The target is a DUF6566 domain-containing protein from Burkholderiaceae.

Target sequence: MEPKGIDMGDYHERYREYDIEVAVEQVLTGVKAHFRVLKGKVVVVDWRLVHIERLWPTERAAAEAGIDAGKAVVDKEVGGVG

Starting antibody Fv, numbered sequentially along each chain: VH: QVQLQESGPGLVKPSETLSLTCTVSGFTVSKSDWHWVRQAPGKGLEWLGVIFKDGATNYNTPFTSRLTISVDTSKNQFSLKLSSVTAADTAVYYCARVVLGYFAHWGQGTLVTVSS VL: EIVLTQSPDFQSVTPKEKVTITCRASQSVEVNLHWYQQKPDQSPKLLIKHAILLVSGIPSRFSGSGSGTDFTLTINSLEAEDAATYYCQQSFLIPFTFGQGTKLEIK

Predicted starting complex, target first:
């Protein structure tokens, strides 16, 4: 069931005390971006799709969008919890 | 071509520990997140918990004191132990692989009956 | 915990008719909602991922729509083989949760 072209967890960045992981998903007409947020080994936000209607032209662009989305979630949703 | 197969006893006595193993083929168990879901006869689906590829776990709230999910990389398996079972734990148990939030691969399910 | 409420619980439908099943979330899940079909004595089968994305190999008569809290699964021309129970599932927050299910029967 898993389509070819999903690259899970190869793109990541430390932001504040969190790690942001990005998965990129190659589809017929472009690339989709997904992200999740961890604190240490604990997943605090599991995978979310970045902009459902957007296809990124490259894996690099999708990865950057995923990182940016993850940072936004850290700043808005999880960073004040701690 | 990822395949999952549940195994374990189909009958467990009340107060004992329910123990199931999921054998994974077509994928390396240490490289994914693995989930358990159950379905009581005639009822809906209930998420039990996950073991993440880094070894961390997260269990649904009613099960936090009774549930253990673990991985055996040498056998390419992951497992579930649910202690202190009652008749309410009678269900079909599914192991599953979650990809980006959705359940992409399911085992065939195994019925576990809790009865005296 | 995010509660998913499906409507209807049960529907008896004539072949070739359009069927609409809804799923309402107790808070926004954005597009992190997925649809499954389950036939008796079988494992669930993924139909739609991320609210609107049809899974490869699933017939095009199936479609999904919605975002946030209100979601719809549509079967545009029901086939006899579509008799099953349908579930929505959210992955926005842990714990993951499922709707209670919608059973479709053929008249």
């Amino acid at each position: 069931m898993e389509p070819k072209g999903i690259d899970m967890g190869d793109y990541h960045e430390r932001y504040r005390e969190y790690d942001i992981e990005v998965a990129v998903e190659q589809v017929l007409t472009g690339v989709k971006a997904h992200f999740r947020v961890l604190k240490g080994k604990v997943v605090v936000v599991d995978w979310r799709l970045v902009h459902i209607e957007r296809l990124w032209p490259t894996e690099r662009a999708a990865a950057e969008a995923g990182i940016d989305a993850g940072k936004a979630v850290v700043d808005k949703e999880v960073g004040g919890v701690g | 071509q990822v395949q999952l197969q549940e195994s374990g006893p189909g009958l467990v006595k009340p107060s004992e520990t329910l123990s199931l193993t999921c054998t994974v083929s077509g994928f390396t168990v240490s490289k994914s997140d693995w989930h358990w879901v159950r379905q009581a006869p005639g009822k809906g689906l209930e998420w039990l918990g996950v073991i993440f590829k880094d070894g961390a776990t997260n269990y649904n709230t009613p099960f936090t004191s009774r549930l253990t999910i673990s991985v055996d990389t040498s056998k390419n398996q992951f497992s579930l132990k649910l202690s202190s079972v009652t008749a309410a734990d009678t269900a079909v148990y599914y192991c599953a692989r979650v990809v980006l939030g959705y359940f992409a691969h399911w085992g065939q399910g195994t019925l576990v009956t809790v009865s005296s | 915990e995010i509660v998913l409420t499906q409507s209807p619980d049960f529907q008896s439908v004539t072949p070739k008719e359009k069927v609409t099943i809804t799923c309402r979330a107790s808070q926004s899940v954005e597009v992190n909602l997925h649809w499954y079909q389950q036939k008796p004595d079988q494992s669930p089968k993924l139909l739609i991922k991320h609210a609107i994305l049809l899974v490869s190999g699933i017939p095009s008569r199936f479609s999904g729509s919605g975002s946030g809290t209100d979601f719809t699964l549509t079967i545009n021309s029901l086939e006899a083989e579509d008799a099953a129970t349908y579930y929505c599932q959210q992955s926005f927050l842990i714990p993951f949760t499922f709707g209670q299910g919608t059973k479709l029967e053929i008249k």

All structures and mutation effects described here came from computation, and none was measured in an experiment.

## Trial 1: Heavy Leu100

Valine in place of heavy Leu100, in CDR-H3, was predicted to weaken binding. The leucine had packed against target Ile6, Met8, His34 and Trp47, a largely nonpolar patch, whereas the valine variant could not be placed reliably on the target. Valine is shorter and branches closer to the backbone, so it probably could not fill the same space.

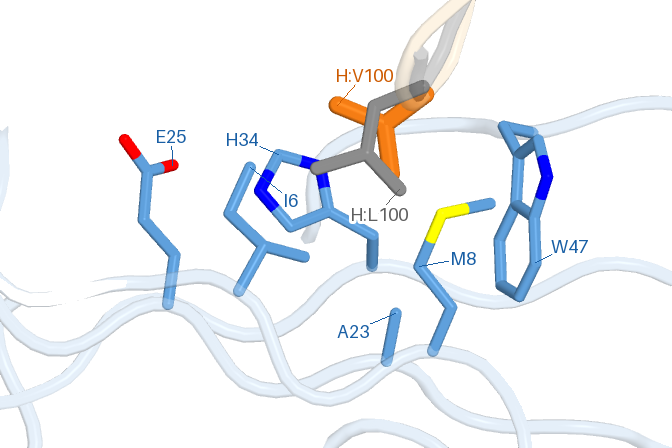
Valine (new side chain, orange) in place of heavy Leu100 (old side chain, gray), with target residues including Ile6, Met8, His34 and Trp47 in blue. Here and below, any dashes link polar atoms that lie close in one sampled model; a bond that most other predictions lack is treated as absent in the text.

## Trial 2: Heavy Phe52

With isoleucine in place of heavy Phe52, in CDR-H2, predicted affinity was about the same. The phenylalanine had rested on target Val43, and isoleucine touched Arg36 and Leu38 as well. Hydrogen bonds appeared from heavy Asp33 to target Trp47 and from heavy Asp54 and Thr57 to target Lys41, while light Leu53 lost its packing on target Lys32. Either hydrophobic side chain seemed adequate, and the parent was kept.

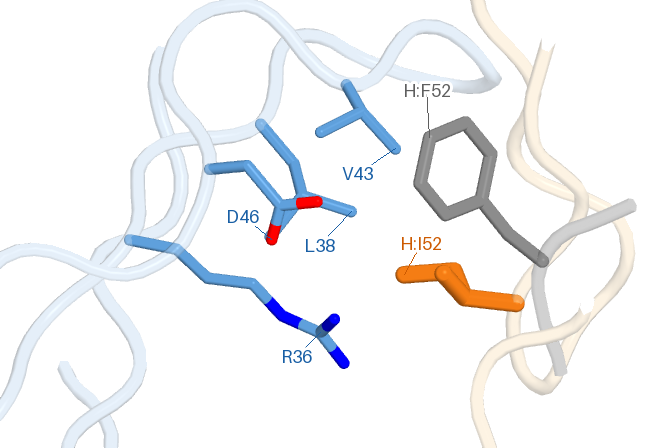
Isoleucine in place of heavy Phe52, beside target Arg36, Leu38, Val43 and Asp46.

## Trial 3: Light Asn32

Aspartate in place of light Asn32, in CDR-L1, was predicted to be harmful. The asparagine had only grazed target Trp47, Arg48 and Leu49, yet the variant had no dependable binding mode. Aspartate is nearly the same size, but it adds a charge and cannot donate a side-chain hydrogen bond, which suggests that the neutral amide mattered.

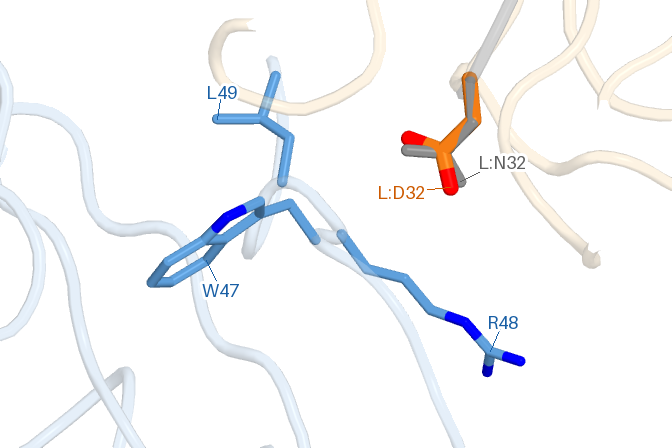
Aspartate in place of light Asn32, laid onto the parent's pose near target Trp47, Arg48 and Leu49.

## Trial 4: Light Leu53

Lysine in place of light Leu53, in CDR-L2, lowered predicted affinity. Leucine had lain against target Lys32 and Ile52, and with lysine the arrangement of the complex became uncertain. A plausible cause was repulsion between the new positive charge and target Lys32.

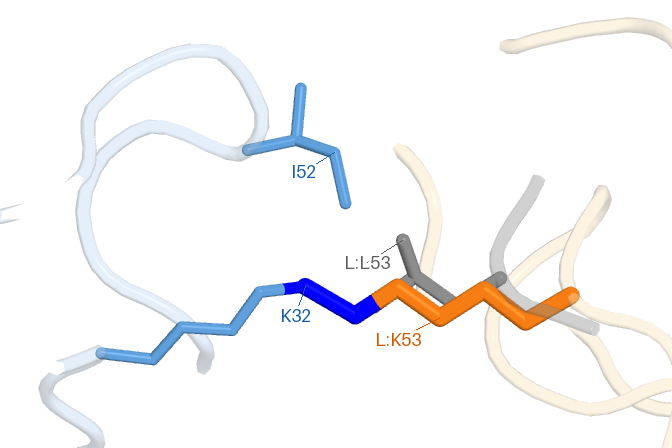
Lysine in place of light Leu53, next to target Lys32 and Ile52.

## Trial 5: Light Asn32

With arginine in place of light Asn32, the antibody was predicted to bind more weakly. The asparagine's faint contact with target Trp47, Arg48 and Leu49 gave way to a complex too uncertain to interpret. Arginine may have crowded this loop or been repelled by target Arg48. Since both charges had now fared poorly, the position appeared to prefer a compact, neutral residue.

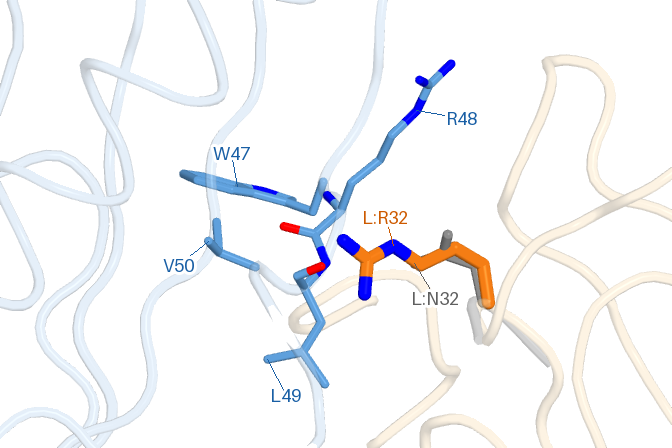
Arginine in place of light Asn32, overlaid on the parent's pose with target Trp47, Arg48, Leu49 and Val50.

## Trial 6: Heavy Asp33 and light Val55

This trial combined asparagine in place of heavy Asp33 (CDR-H1) with isoleucine in place of light Val55 (CDR-L2), and the modelled interface deteriorated. Asp33 had formed a salt bridge with target Arg36, although it also sat near the like charge of target Asp46. Val55 had made no consistent target contact. The variant could not be positioned with confidence. Losing the salt bridge is the likelier explanation, but the mutations were not tested separately.

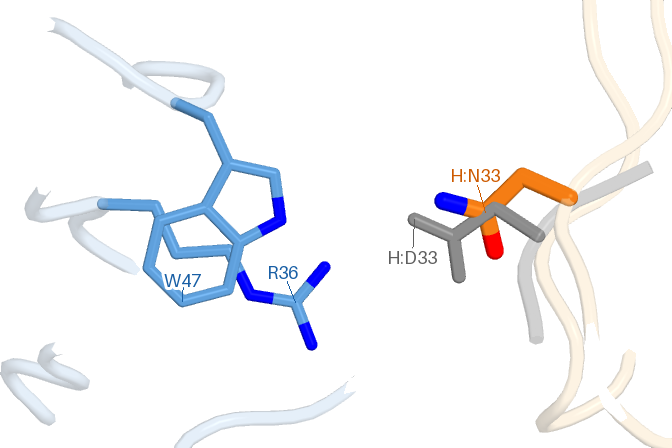
Asparagine in place of heavy Asp33, with target Arg36 and Trp47.

## Trial 7: Heavy Leu100

Histidine in place of heavy Leu100 was predicted to weaken binding. No trustworthy arrangement replaced the leucine's packing on target Ile6, Met8, His34 and Trp47. A flat, polar ring is probably a poor match for that patch. Taken with the valine result, this suggested that the site needed both the reach and the nonpolar character of leucine.

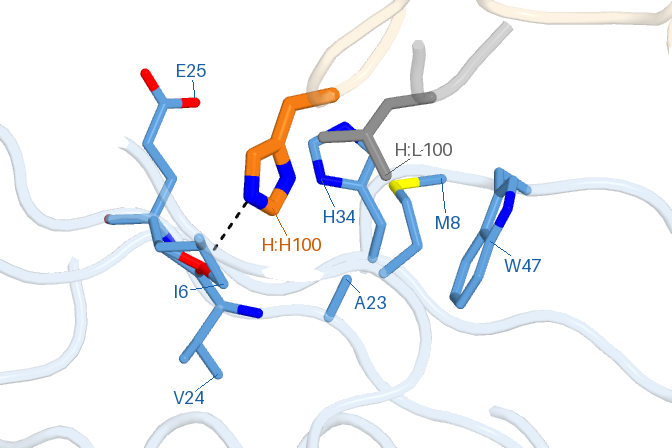
Histidine in place of heavy Leu100, among target residues including Ile6, Met8, Glu25, His34 and Trp47.

## Trial 8: Heavy Ala104 and light Ser91

Methionine in place of heavy Ala104 (CDR-H3), together with tyrosine in place of light Ser91 (CDR-L3), was predicted to be harmful. The alanine had no lasting contact with the target, and the serine just brushed target Trp47. Both replacements are much bulkier and may have crowded the loops, but the variant's placement was unreliable and neither could be singled out. The starting design remained the parent.

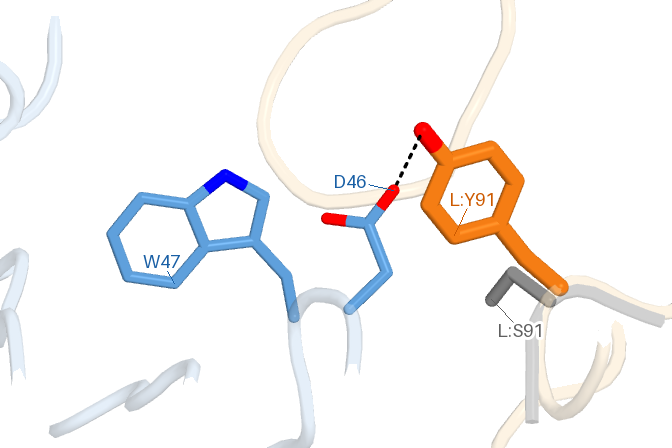
Tyrosine in place of light Ser91, near target Asp46 and Trp47.

## Trial 9: Light Phe96

Tyrosine in place of light Phe96, in CDR-L3, was predicted to strengthen binding. Phenylalanine had scarcely reached target Asp46, whereas tyrosine formed a hydrogen bond with it. The added hydroxyl presumably gave the carboxylate a partner while preserving the ring's fit. Heavy Leu100 lost contact with target Met8 in this model, but the variant still became the new parent.

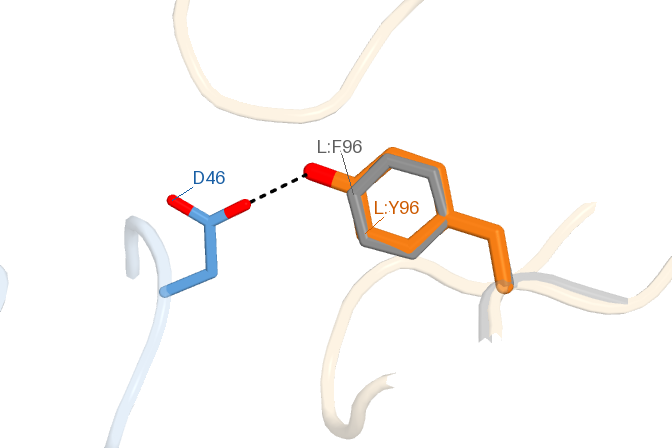
Tyrosine in place of light Phe96, beside target Asp46.

## Trial 10: Light His50

With leucine in place of light His50, in CDR-L2, predicted affinity was far lower. Histidine had packed on target Leu49, and the leucine variant yielded no credible complex. A hydrophobic neighbour might seem to suit leucine, so that contact alone does not explain the loss. The position may need a flat ring, a polar group or both.

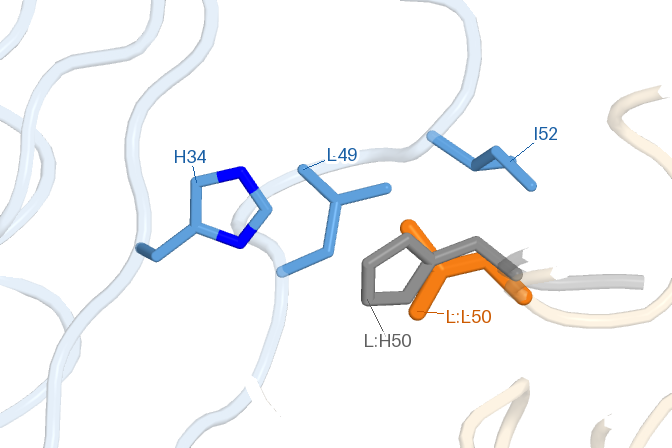
Leucine in place of light His50, with target His34, Leu49 and Ile52.

## Trial 11: Light Phe92

Aspartate in place of light Phe92, in CDR-L3, was predicted to weaken binding greatly. The phenylalanine had lain against target Arg48, and without it the binding mode was unresolved. Aspartate can pair with arginine, but an aromatic ring offers a broad surface for arginine's long chain and flat guanidinium group. The short carboxylate apparently could not replace that surface.

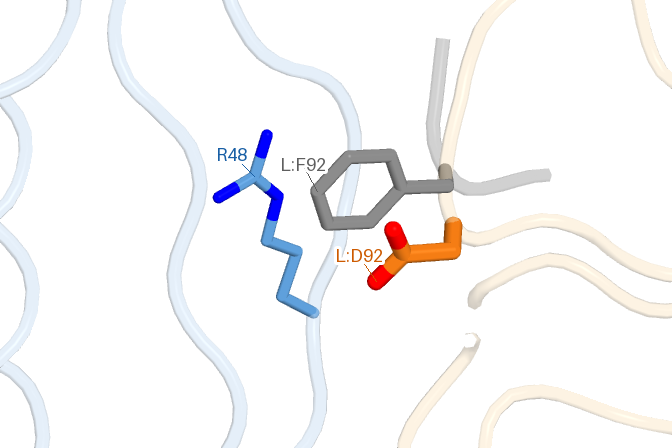
Aspartate in place of light Phe92, next to target Arg48.

## Trial 12: Light Ile52

Tryptophan in place of light Ile52, in CDR-L2, made the modelled interface deteriorate sharply. The isoleucine had packed against the target's own Ile52, while the variant could not be seated convincingly. The large, rigid indole was probably too much for a spot that had held an aliphatic contact.

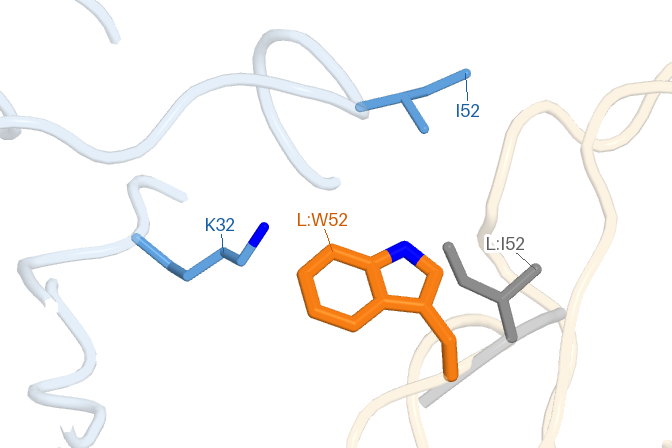
Tryptophan in place of light Ile52, near target Lys32 and Ile52.

## Trial 13: Heavy Asp54

With threonine in place of heavy Asp54, in CDR-H2, the antibody was predicted to bind much more tightly. Aspartate had packed on target Lys41 without forming a salt bridge. Threonine kept the packing and added a hydrogen bond to that lysine's backbone, so a small hydroxyl side chain seemed more useful here than an opposite charge.

Elsewhere, light Asn32 gained a hydrogen bond to the backbone of target Leu49, and the backbone of light Phe92 gained one to target Arg48. These may reflect a better seating of the whole Fv. Heavy Thr54 joined light Tyr96 in the parent.

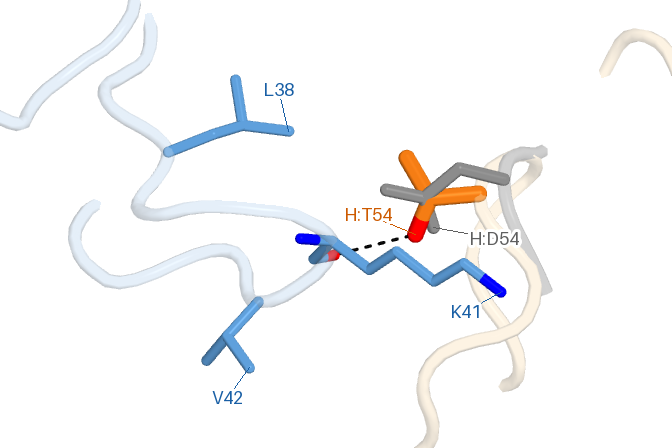
Threonine in place of heavy Asp54, with target Leu38, Lys41 and Val42.

## Trial 14: Heavy His105

Phenylalanine in place of heavy His105, in CDR-H3, was predicted to be harmless but of no clear benefit. Histidine had packed on target Glu2, and phenylalanine found no stable partner. Meanwhile heavy Gly26 and Phe27 picked up contacts with target Met1, and heavy Val99 with target Pro3. These exchanges at the target's N-terminus apparently balanced out or mattered little, and the mutation was not carried forward.

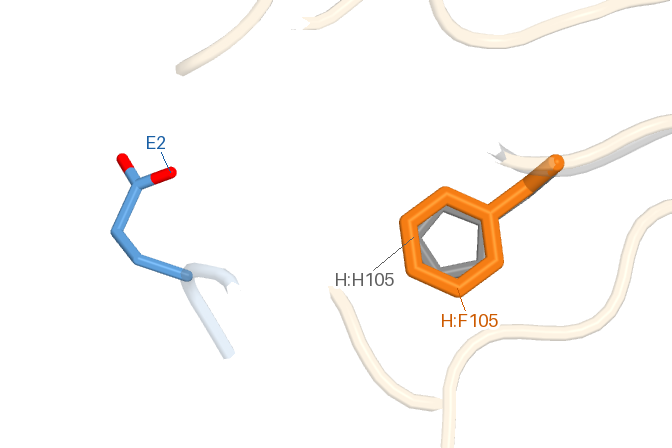
Phenylalanine in place of heavy His105, beside target Glu2.

## Trial 15: Light His50 and Leu53

Tyrosine in place of light His50 and phenylalanine in place of light Leu53, both in CDR-L2, were together predicted to be helpful. Tyr50 retained the contact with target Leu49 and also reached target His34. Phe53 kept the packing on target Lys32 and Ile52 and added Leu49. Nearby, light Asn32 formed a hydrogen bond to the backbone of target Trp47 and stopped packing on Arg48, while light Val31 lost touch with target Leu49.

The larger rings probably covered this surface more fully, and tyrosine preserved the ring and polarity that leucine had lacked at position 50. The gain could only be assigned to the pair, and both entered the parent.

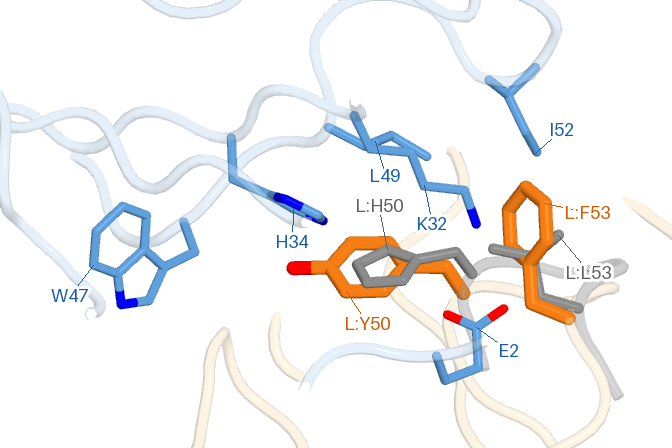
Tyrosine in place of light His50 and phenylalanine in place of light Leu53, with target residues including Lys32, His34, Leu49 and Ile52.

## Trial 16: Light Phe53

Serine in place of light Phe53 left predicted affinity essentially unchanged. The ring's packing on target Lys32, Leu49 and Ile52 was exchanged for a hydrogen bond to Lys32. Light Val31 regained target Leu49, while light Ile52 lost its packing on target Ile52 and light Phe92 its hydrogen bond to target Arg48. Position 53 thus seemed not to require a large hydrophobic residue, at least alongside light Tyr50, which fits charge having been the trouble with lysine. The parent kept Phe53.

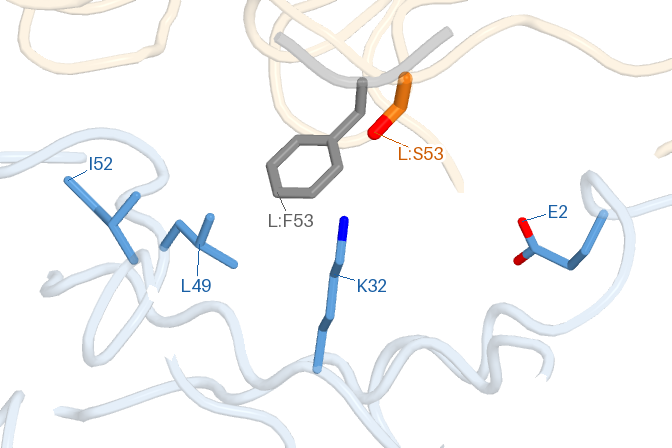
Serine in place of light Phe53, with target Glu2, Lys32, Leu49 and Ile52.

## The resulting design

The best design was the one from trial 15, carrying heavy Thr54 and light Tyr50, Phe53 and Tyr96. It was predicted to bind far more tightly than the starting antibody, and its interface was modelled with confidence.

Final sequence: VH: QVQLQESGPGLVKPSETLSLTCTVSGFTVSKSDWHWVRQAPGKGLEWLGVIFKTGATNYNTPFTSRLTISVDTSKNQFSLKLSSVTAADTAVYYCARVVLGYFAHWGQGTLVTVSS VL: EIVLTQSPDFQSVTPKEKVTITCRASQSVEVNLHWYQQKPDQSPKLLIKYAIFLVSGIPSRFSGSGSGTDFTLTINSLEAEDAATYYCQQSFLIPYTFGQGTKLEIK

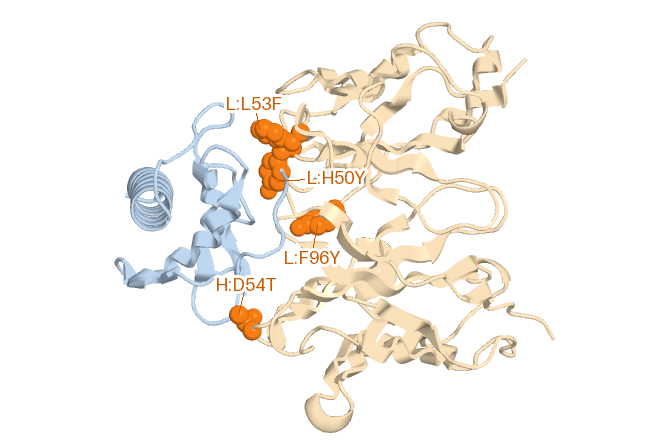
The whole final complex, with the target in pale blue, the antibody in pale orange and the side chains that differ from the start as orange spheres.

## What this target wants from a binder

The predictions favor well-fitted nonpolar and aromatic side chains over target His34, Trp47, Leu49 and Ile52. That means leucine at heavy 100, a polar aromatic such as tyrosine at light 50, and a moderately sized isoleucine at light 52, with phenylalanine at light 92 lying against target Arg48. There is more freedom at heavy 52, where phenylalanine and isoleucine were comparable, and at light 53, where phenylalanine and serine were.

Along the target's loops, they favor neutral hydrogen-bonding groups: heavy Thr54 for the backbone of Lys41, light Tyr96 for Asp46, and light Asn32 for the backbone of Trp47. The salt bridges in the final model went to the target's strands, from heavy Asp33 to Arg36, heavy Lys53 to Glu21 and light Lys49 to Glu25, though none was tested in isolation.

The predictions argue against a shorter or polar residue at heavy 100, either charge at light 32, and lysine at light 53. The heaviest predicted losses came from leucine at light 50, tryptophan at light 52 and aspartate at light 92, the last a reminder that an opposite charge is not always the best partner for a charged target residue.